The target is a metal-binding protein from Cyanophyceae.

Target sequence: MSKHILFICKSCNAKSEQEHTSDPSDGTKLLNQLQILHQTWPHQADLEIREVGCLWTCSSPCAVAFSAPDKATYLFTQVPATESAKALLKFGEHYLASNDGTIPWKHFPEALQSASIAKIPSV

Starting binder sequence: GEPIIEIDRNSAEFQFFIRNPDSPESLREFKPRLRRSGGPLYHILPALIFILYIRRGFDEEEVRAALAD

In silico complex, binder last:
């Protein structure tokens, strides 16, 4: 139904194995917060959250991507596991409204401005 | 660093990718080209391929197997 997808790597974790704990991974922490906020988000039907096991960037947690037909794809890495879920959905509002997926830098939420960001042309 | 890394639509690697995106089997031809290129696309392209194929409805396990070395 929705053409727009926010991919999130569930398994990304910044914690070392030397700090072995029962805490959720960084990717799981972010996914859980995204799912909670998404449930009451006004644009819920237009943007799907798709958890995946790996986005092939596991050395740079957390990793997420926005993609849709005929729009640029944005890949974010080094996204903070905490306090970023609201910012991701705010970016998602701009992404949904953008005709070609281009988002002006001024519209990037502050929490995402410290991430590593790749913009890939539409396919 | 730079705020946003933009992939060049006109690069040979990207142009080859967009002309051959129809199935996970196409990835077998694509991987050797990526290894030889060594360009900026090399480091993000597995993620991009994965994202685009999943978006088209391919199974995650199938795409992951096609990308495995």
């Amino acid at each position: 139904m929705s053409k727009h997808i926010l991919f999130i790597c569930k398994s990304c974790n910044a914690k070392s194995e030397q700090e072995h704990t029962s805490d959720p991974s960084d990717g799981t922490k972010l996914l859980n917060q995204l799912q909670i906020l998404h449930q009451t988000w006004p644009h819920q039907a237009d943007l799907e959250i798709r958890e995946v096991g790996c986005l092939w960037t596991c050395s740079s947690p957390c990793a997420v991507a926005f993609s849709a037909p005929d729009k640029a794809t944005y890949l974010f890495t080094q996204v903070p596991a905490t306090e970023s879920a609201k910012a991701l959905l705010k970016f998602g509002e701009h992404y949904l409204a953008s005709n070609d997926g281009t988002i002006p830098w001024k519209h990037f939420p502050e929490a995402l401005q410290s991430a590593s960001i790749a913009k890939i042309p539409s396919v | 660093g730079e705020p946003i890394i933009e992939i060049d639509r006109n690069s040979a690697e990207f142009q080859f990718f967009i002309r051959n995106p129809d199935s996970p089997e196409s990835l077998r031809e694509f991987k050797p080209r990526l290894r030889r290129s060594g360009g900026p696309l090399y480091h993000i392209l597995p993620a991009l391929i994965f994202i685009l194929y999943i978006r088209r409805g391919f199974d995650e396990e199938e795409v992951r197997a096609a990308l495995a070395d």

All structures and binding effects described here were computed, not measured.

Round 1 made the binder substitutions A47G+E60Q. A47 had only grazed target L55, W56 and L75, while E60 lay against target V52 and hydrogen-bonded to the G53 backbone. Predicted binding was essentially unchanged, and the starting design remained the running best. Q60 kept the V52 contact without the hydrogen bond, suggesting that this bond mattered little.

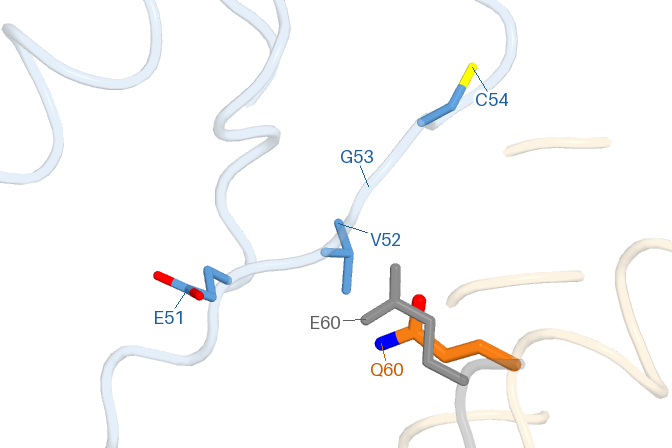
E60Q beside target E51, V52, G53 and C54, with the old side chain gray, the new one orange and the target's residues blue. Here and below, any dashes link polar atoms that lie close in one sampled model; only those that persist from model to model count as bonds in the text.

Round 2 tried E6L+L67A. E6 had formed a salt bridge with target K119, and L67 had rested on target W56. Predicted binding held about level, so neither was kept. L6 still touched K119, so the charge pair seemed dispensable. A67 scarcely reached W56, but binder L27 moved against that ring and may have compensated.

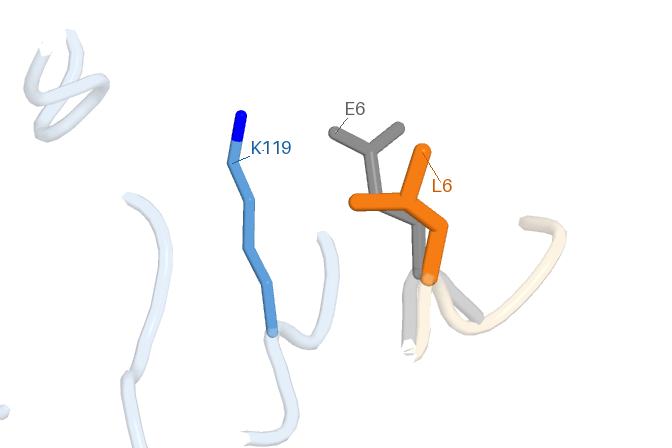
E6L beside target K119.

Round 3 introduced I44Q+L48N in the binder's third helix. Both original residues had contacted target I120, and I44 also met target L75. Predicted binding was greatly reduced, and the pair was dropped. The variant had no reliable bound arrangement, probably because polar amides were poor partners for this hydrophobic patch.

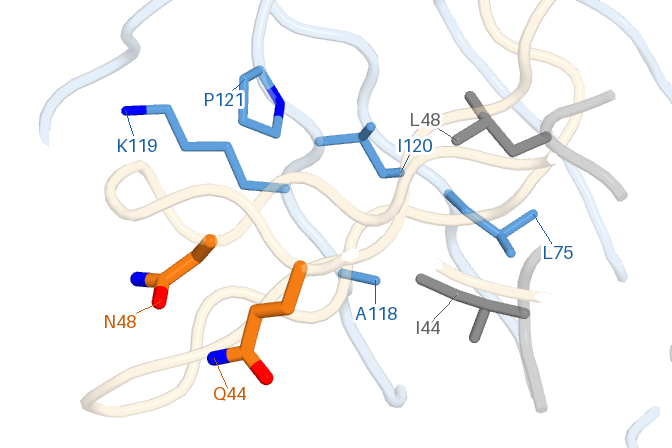
I44Q+L48N, laid onto the earlier design's pose, near target L75, A118, K119, I120 and P121.

Round 4 combined P3I+R9H+L48F. P3 had leaned on target W105, R9 had touched target P121 and hydrogen-bonded to S122, and L48 had met target I120. The combination reduced predicted binding and was discarded. The binder shifted: F48 spread across target T73, L75 and A118 to I120, and H9 moved to target S116 and A118. Binder I3 had no stable partner, and I4 left target W105, F108 and I117. Displacement of the N-terminal loop may have outweighed the new packing.

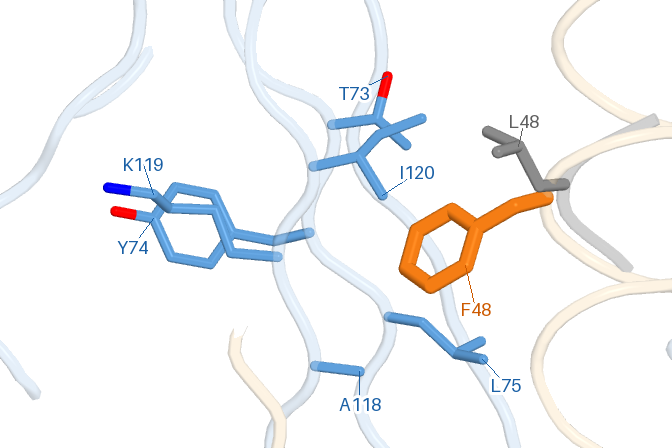
L48F among target T73, Y74, L75, A118, K119 and I120.

Round 5 tested I5F+R55Q+R64L. Binder I5 had paired through its backbone with target I117 and K119, R55 had contacted target S67 to P69, and R64 had lain on target W56. With predicted binding about the same, the running best stood. F5 preserved the backbone pairing and Q55 still hydrogen-bonded to S67, which probably explained the tolerance, although L64 hardly reached W56.

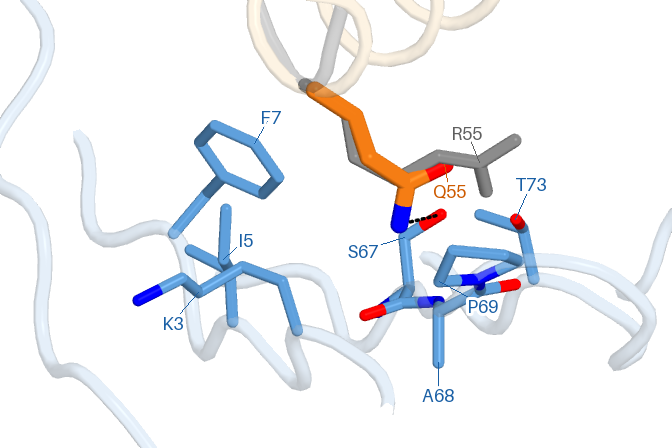
R55Q near target K3, I5, F7, S67, A68, P69 and T73.

Round 6 paired P46M+L48F, both in the third helix, where P46 had touched target W56 and L48 target I120. Predicted binding improved, and this became the running best. M46 stayed on W56, while F48 contacted target T73 and V123 as well as I120. The larger ring may have filled the patch better, and removing proline may have steadied the helix. Neither substitution was tested alone, and L48F had also been part of the unsuccessful round 4.

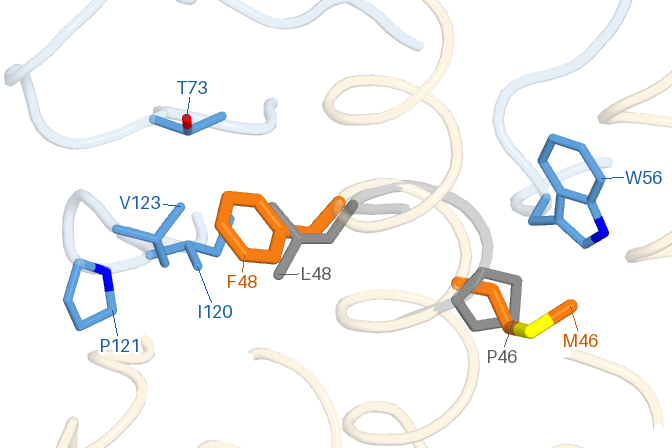
P46M+L48F with target W56, T73, I120, P121 and V123.

Round 7 made I5P+I44L. Besides its backbone pairing, binder I5 now touched target A118, and I44 contacted target A118 and I120. Predicted binding was reduced, so both were rejected. L44 kept its contacts and added target L75, but P5 lost the hydrogen bonding to target I117 and the contact with A118. Proline has no backbone NH to donate, making it the likelier cause.

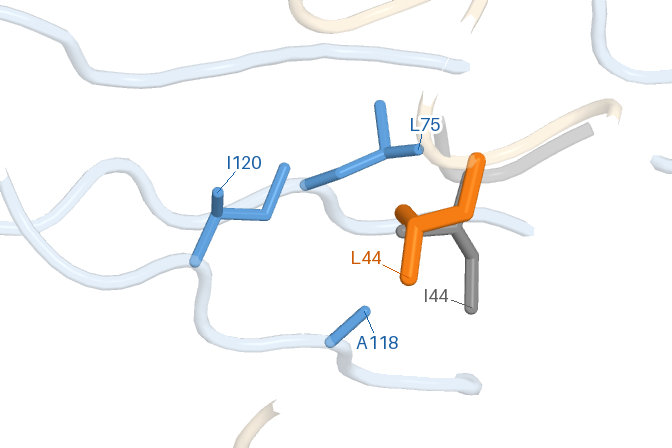
I44L beside target L75, A118 and I120.

Round 8 tried F14M+E60D. F14, in the first helix, had covered target I120, P121 and V123, and E60 had met target V52 and G53. There was no appreciable change in predicted binding, and neither was retained. M14 gave up V123, and the shorter D60 kept only the G53 hydrogen bond. The lost contacts appeared to be minor ones.

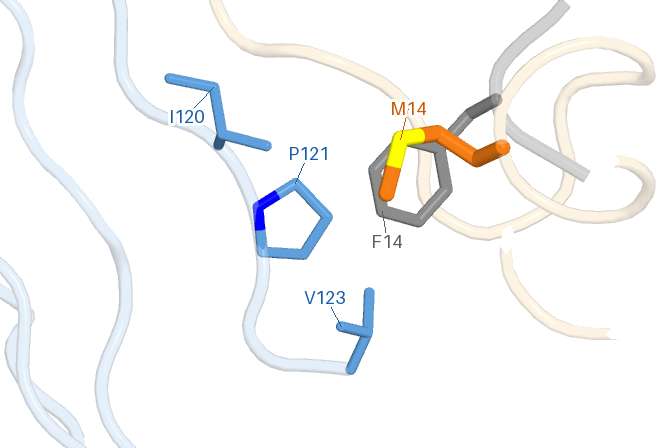
F14M near target I120, P121 and V123.

Round 9 introduced I51V+R55L. I51 had touched target F7 and L55. R55 had hydrogen-bonded to the target backbone at K3 and S67 and lain across target I5, F7 and S67 to P69. Predicted binding stayed comparable, leaving the running best in place. V51 retained F7, and the new leucine kept most of the arginine's packing without its hydrogen bonds, so charge seemed unnecessary there.

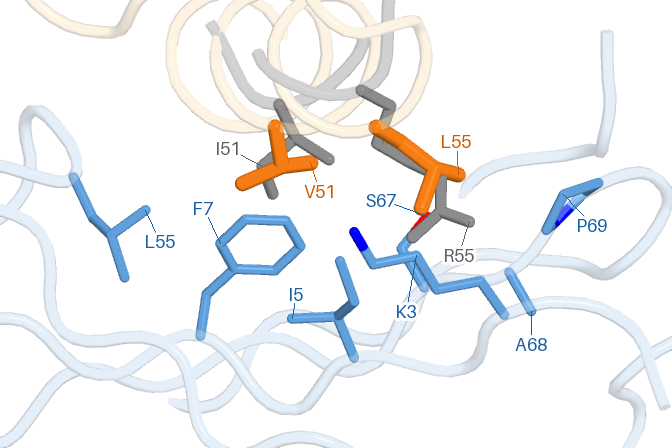
I51V+R55L with target K3, I5, F7, L55, S67, A68 and P69.

Round 10 tested I7Q+F48M. I7 had paired with the backbone of target K119 and rested on I120 and P121, while F48 contacted target T73, I120 and V123. Predicted binding fell, and the variant was set aside. M48 still packed broadly, but Q7 made no lasting contact, and binder R9 and F14 left P121. Position 7 probably needed a hydrophobic side chain to hold the loop down.

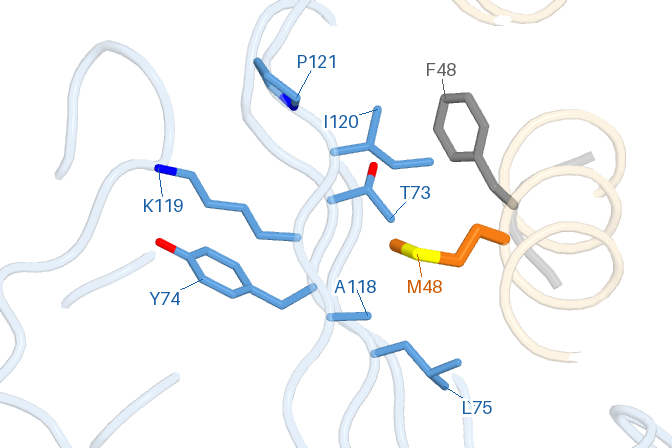
F48M among target T73, Y74, L75, A118, K119, I120 and P121.

Round 11 combined P3W+R64E+L67F. P3 had sat on target W105, R64 had only brushed target G53, C54 and W56, and L67 had touched W56. A large reduction in predicted binding ruled the set out. E64 and F67 both contacted W56, but W3 moved to target V123, and binder I4 lost target W105, F108 and I117. As in round 4, replacing P3 coincided with a dislodged N-terminus, though the other substitutions may have contributed.

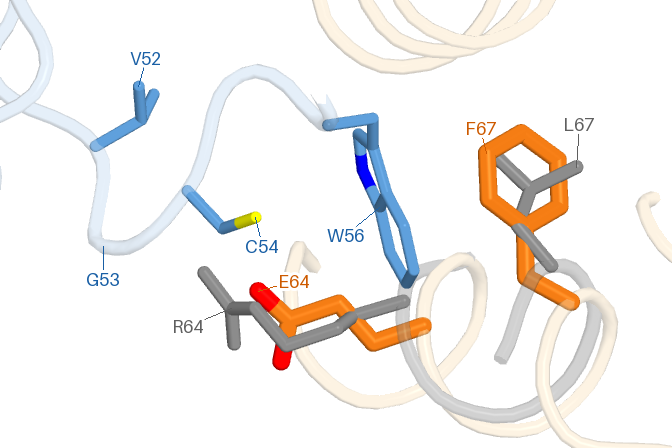
R64E+L67F near target V52, G53, C54 and W56.

Round 12 made E6F+R9Y+F48I. E6 had lain along target K119, R9 had held target P121 and S122, and F48 had met target T73, I120 and V123. Predicted binding was reduced, and none was adopted. I48 contacted target L75 and I120, but neither new aromatic residue found a steady partner, and binder I4 again lost its contacts. The loop seemed to accommodate these rings poorly.

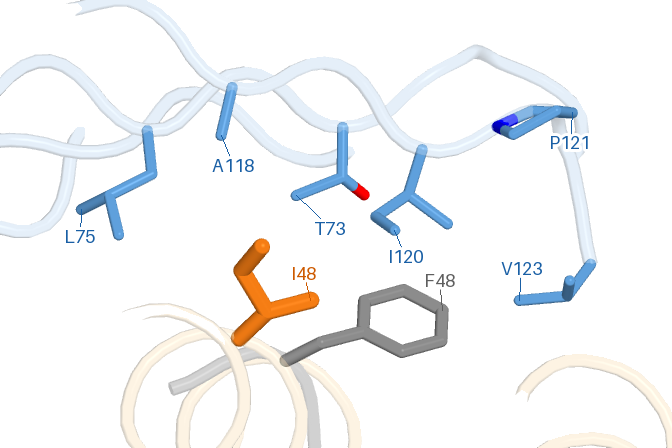
F48I near target T73, L75, A118, I120, P121 and V123.

Round 13 tried R9K+P40R. R9 had touched target P121 and hydrogen-bonded to the S122 backbone, whereas P40, in a loop, had no regular target contact. Predicted binding was much as before, so the running best was retained. K9 kept P121 without the hydrogen bond, and R40 merely skimmed target S116. A long, basic side chain appeared sufficient at position 9.

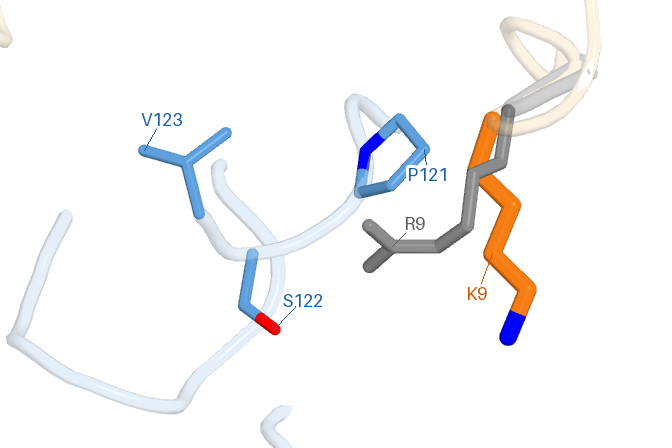
R9K beside target P121, S122 and V123.

Round 14 paired F14Y+R64H. F14 had rested on target I120, P121 and V123, and R64 had been only loosely near target G53, C54 and W56. The pair improved predicted binding and was carried forward. Y14 kept I120 and P121 and hydrogen-bonded to the backbone of P121 and S122. H64 packed against C54 and W56 and hydrogen-bonded to W56. Each combined ring packing with a polar contact, so either or both could have helped.

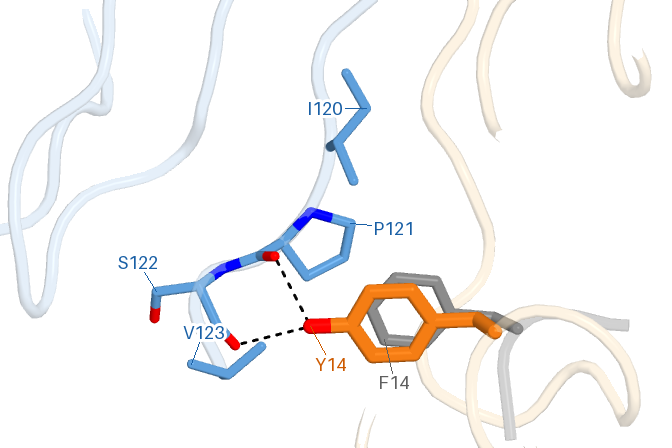
F14Y beside target I120, P121, S122 and V123.

Round 15 introduced F17I+L41H+A47S. F17 and L41 had no stable target contacts, and A47 touched target L75. Predicted binding improved again, making this the running best. S47 kept L75 and added a hydrogen bond to the backbone of target L55, while I17 and H41 remained off the interface. That bond was a plausible reason, but indirect effects could not be excluded. The gain came even though binder H43 lost a hydrogen bond to target W56 and F48 lost target T73 and V123.

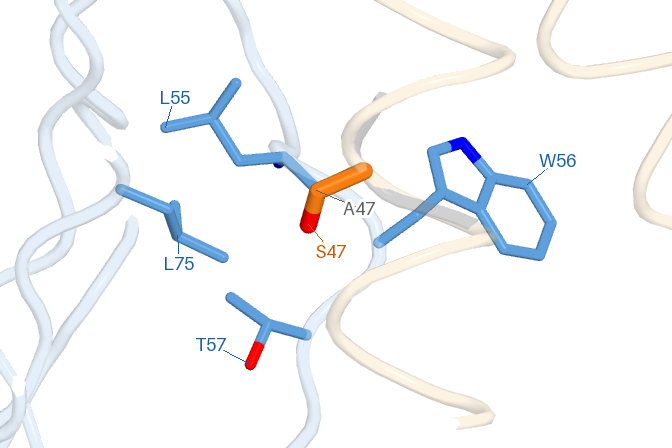
A47S near target L55, W56, T57 and L75.

Round 16 tested I18A+P21L+L27I. Of the three, only I18 had a steady contact, with target V123. Predicted binding was effectively unchanged, and the set was not kept. A18 largely withdrew from V123 while L21 took up contact with it, perhaps an even exchange. I27 had no consistent target partner.

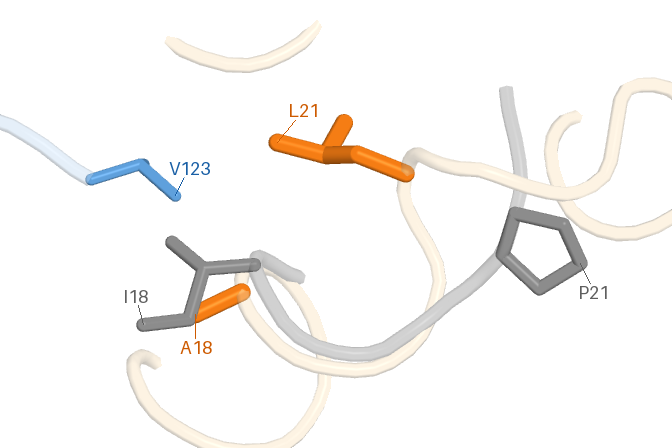
I18A+P21L beside target V123.

The overall best was the round 15 design, carrying F14Y+F17I+L41H+P46M+A47S+L48F+R64H. Its predicted binding was greatly improved over the start, and its interface was modelled with confidence.

Final binder sequence: GEPIIEIDRNSAEYQFIIRNPDSPESLREFKPRLRRSGGPHYHILMSFIFILYIRRGFDEEEVHAALAD

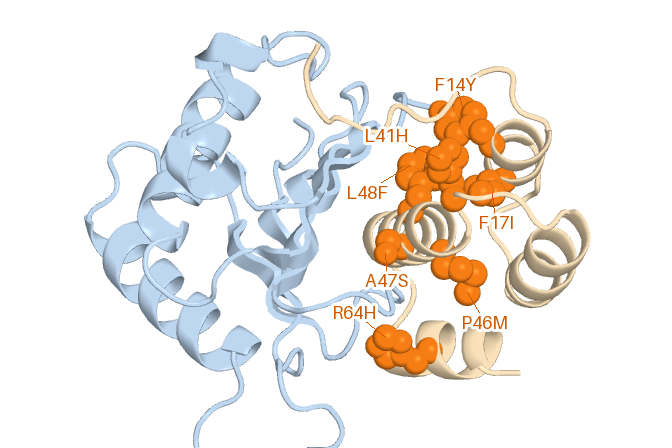
The final complex, with the target pale blue, the binder pale orange and side chains that differ from the start as orange spheres.

The predictions favored a binder whose N-terminal loop ran along the target's last strand. That meant P3 and I4 against target W105, a backbone at positions 5 and 7 able to pair with target I117 and K119, and a hydrophobic side chain at 7. They also favored hydrophobic residues at 44 and 48 over target L75 and I120, and nonpolar packing from M46, F50, I51 and I54 across target F7, L55 and W56.

Around this core, the favored designs had side chains that both packed and hydrogen-bonded: tyrosine at 14 by target P121 and S122, serine at 47 by target L55, and histidine at 64 by target W56. Binder positions 55 and 60 were permissive. The changes to avoid, each seen only in combination with others, were polar amides at 7, 44 and 48, proline at 5, bulky replacements for P3, and rings at 9.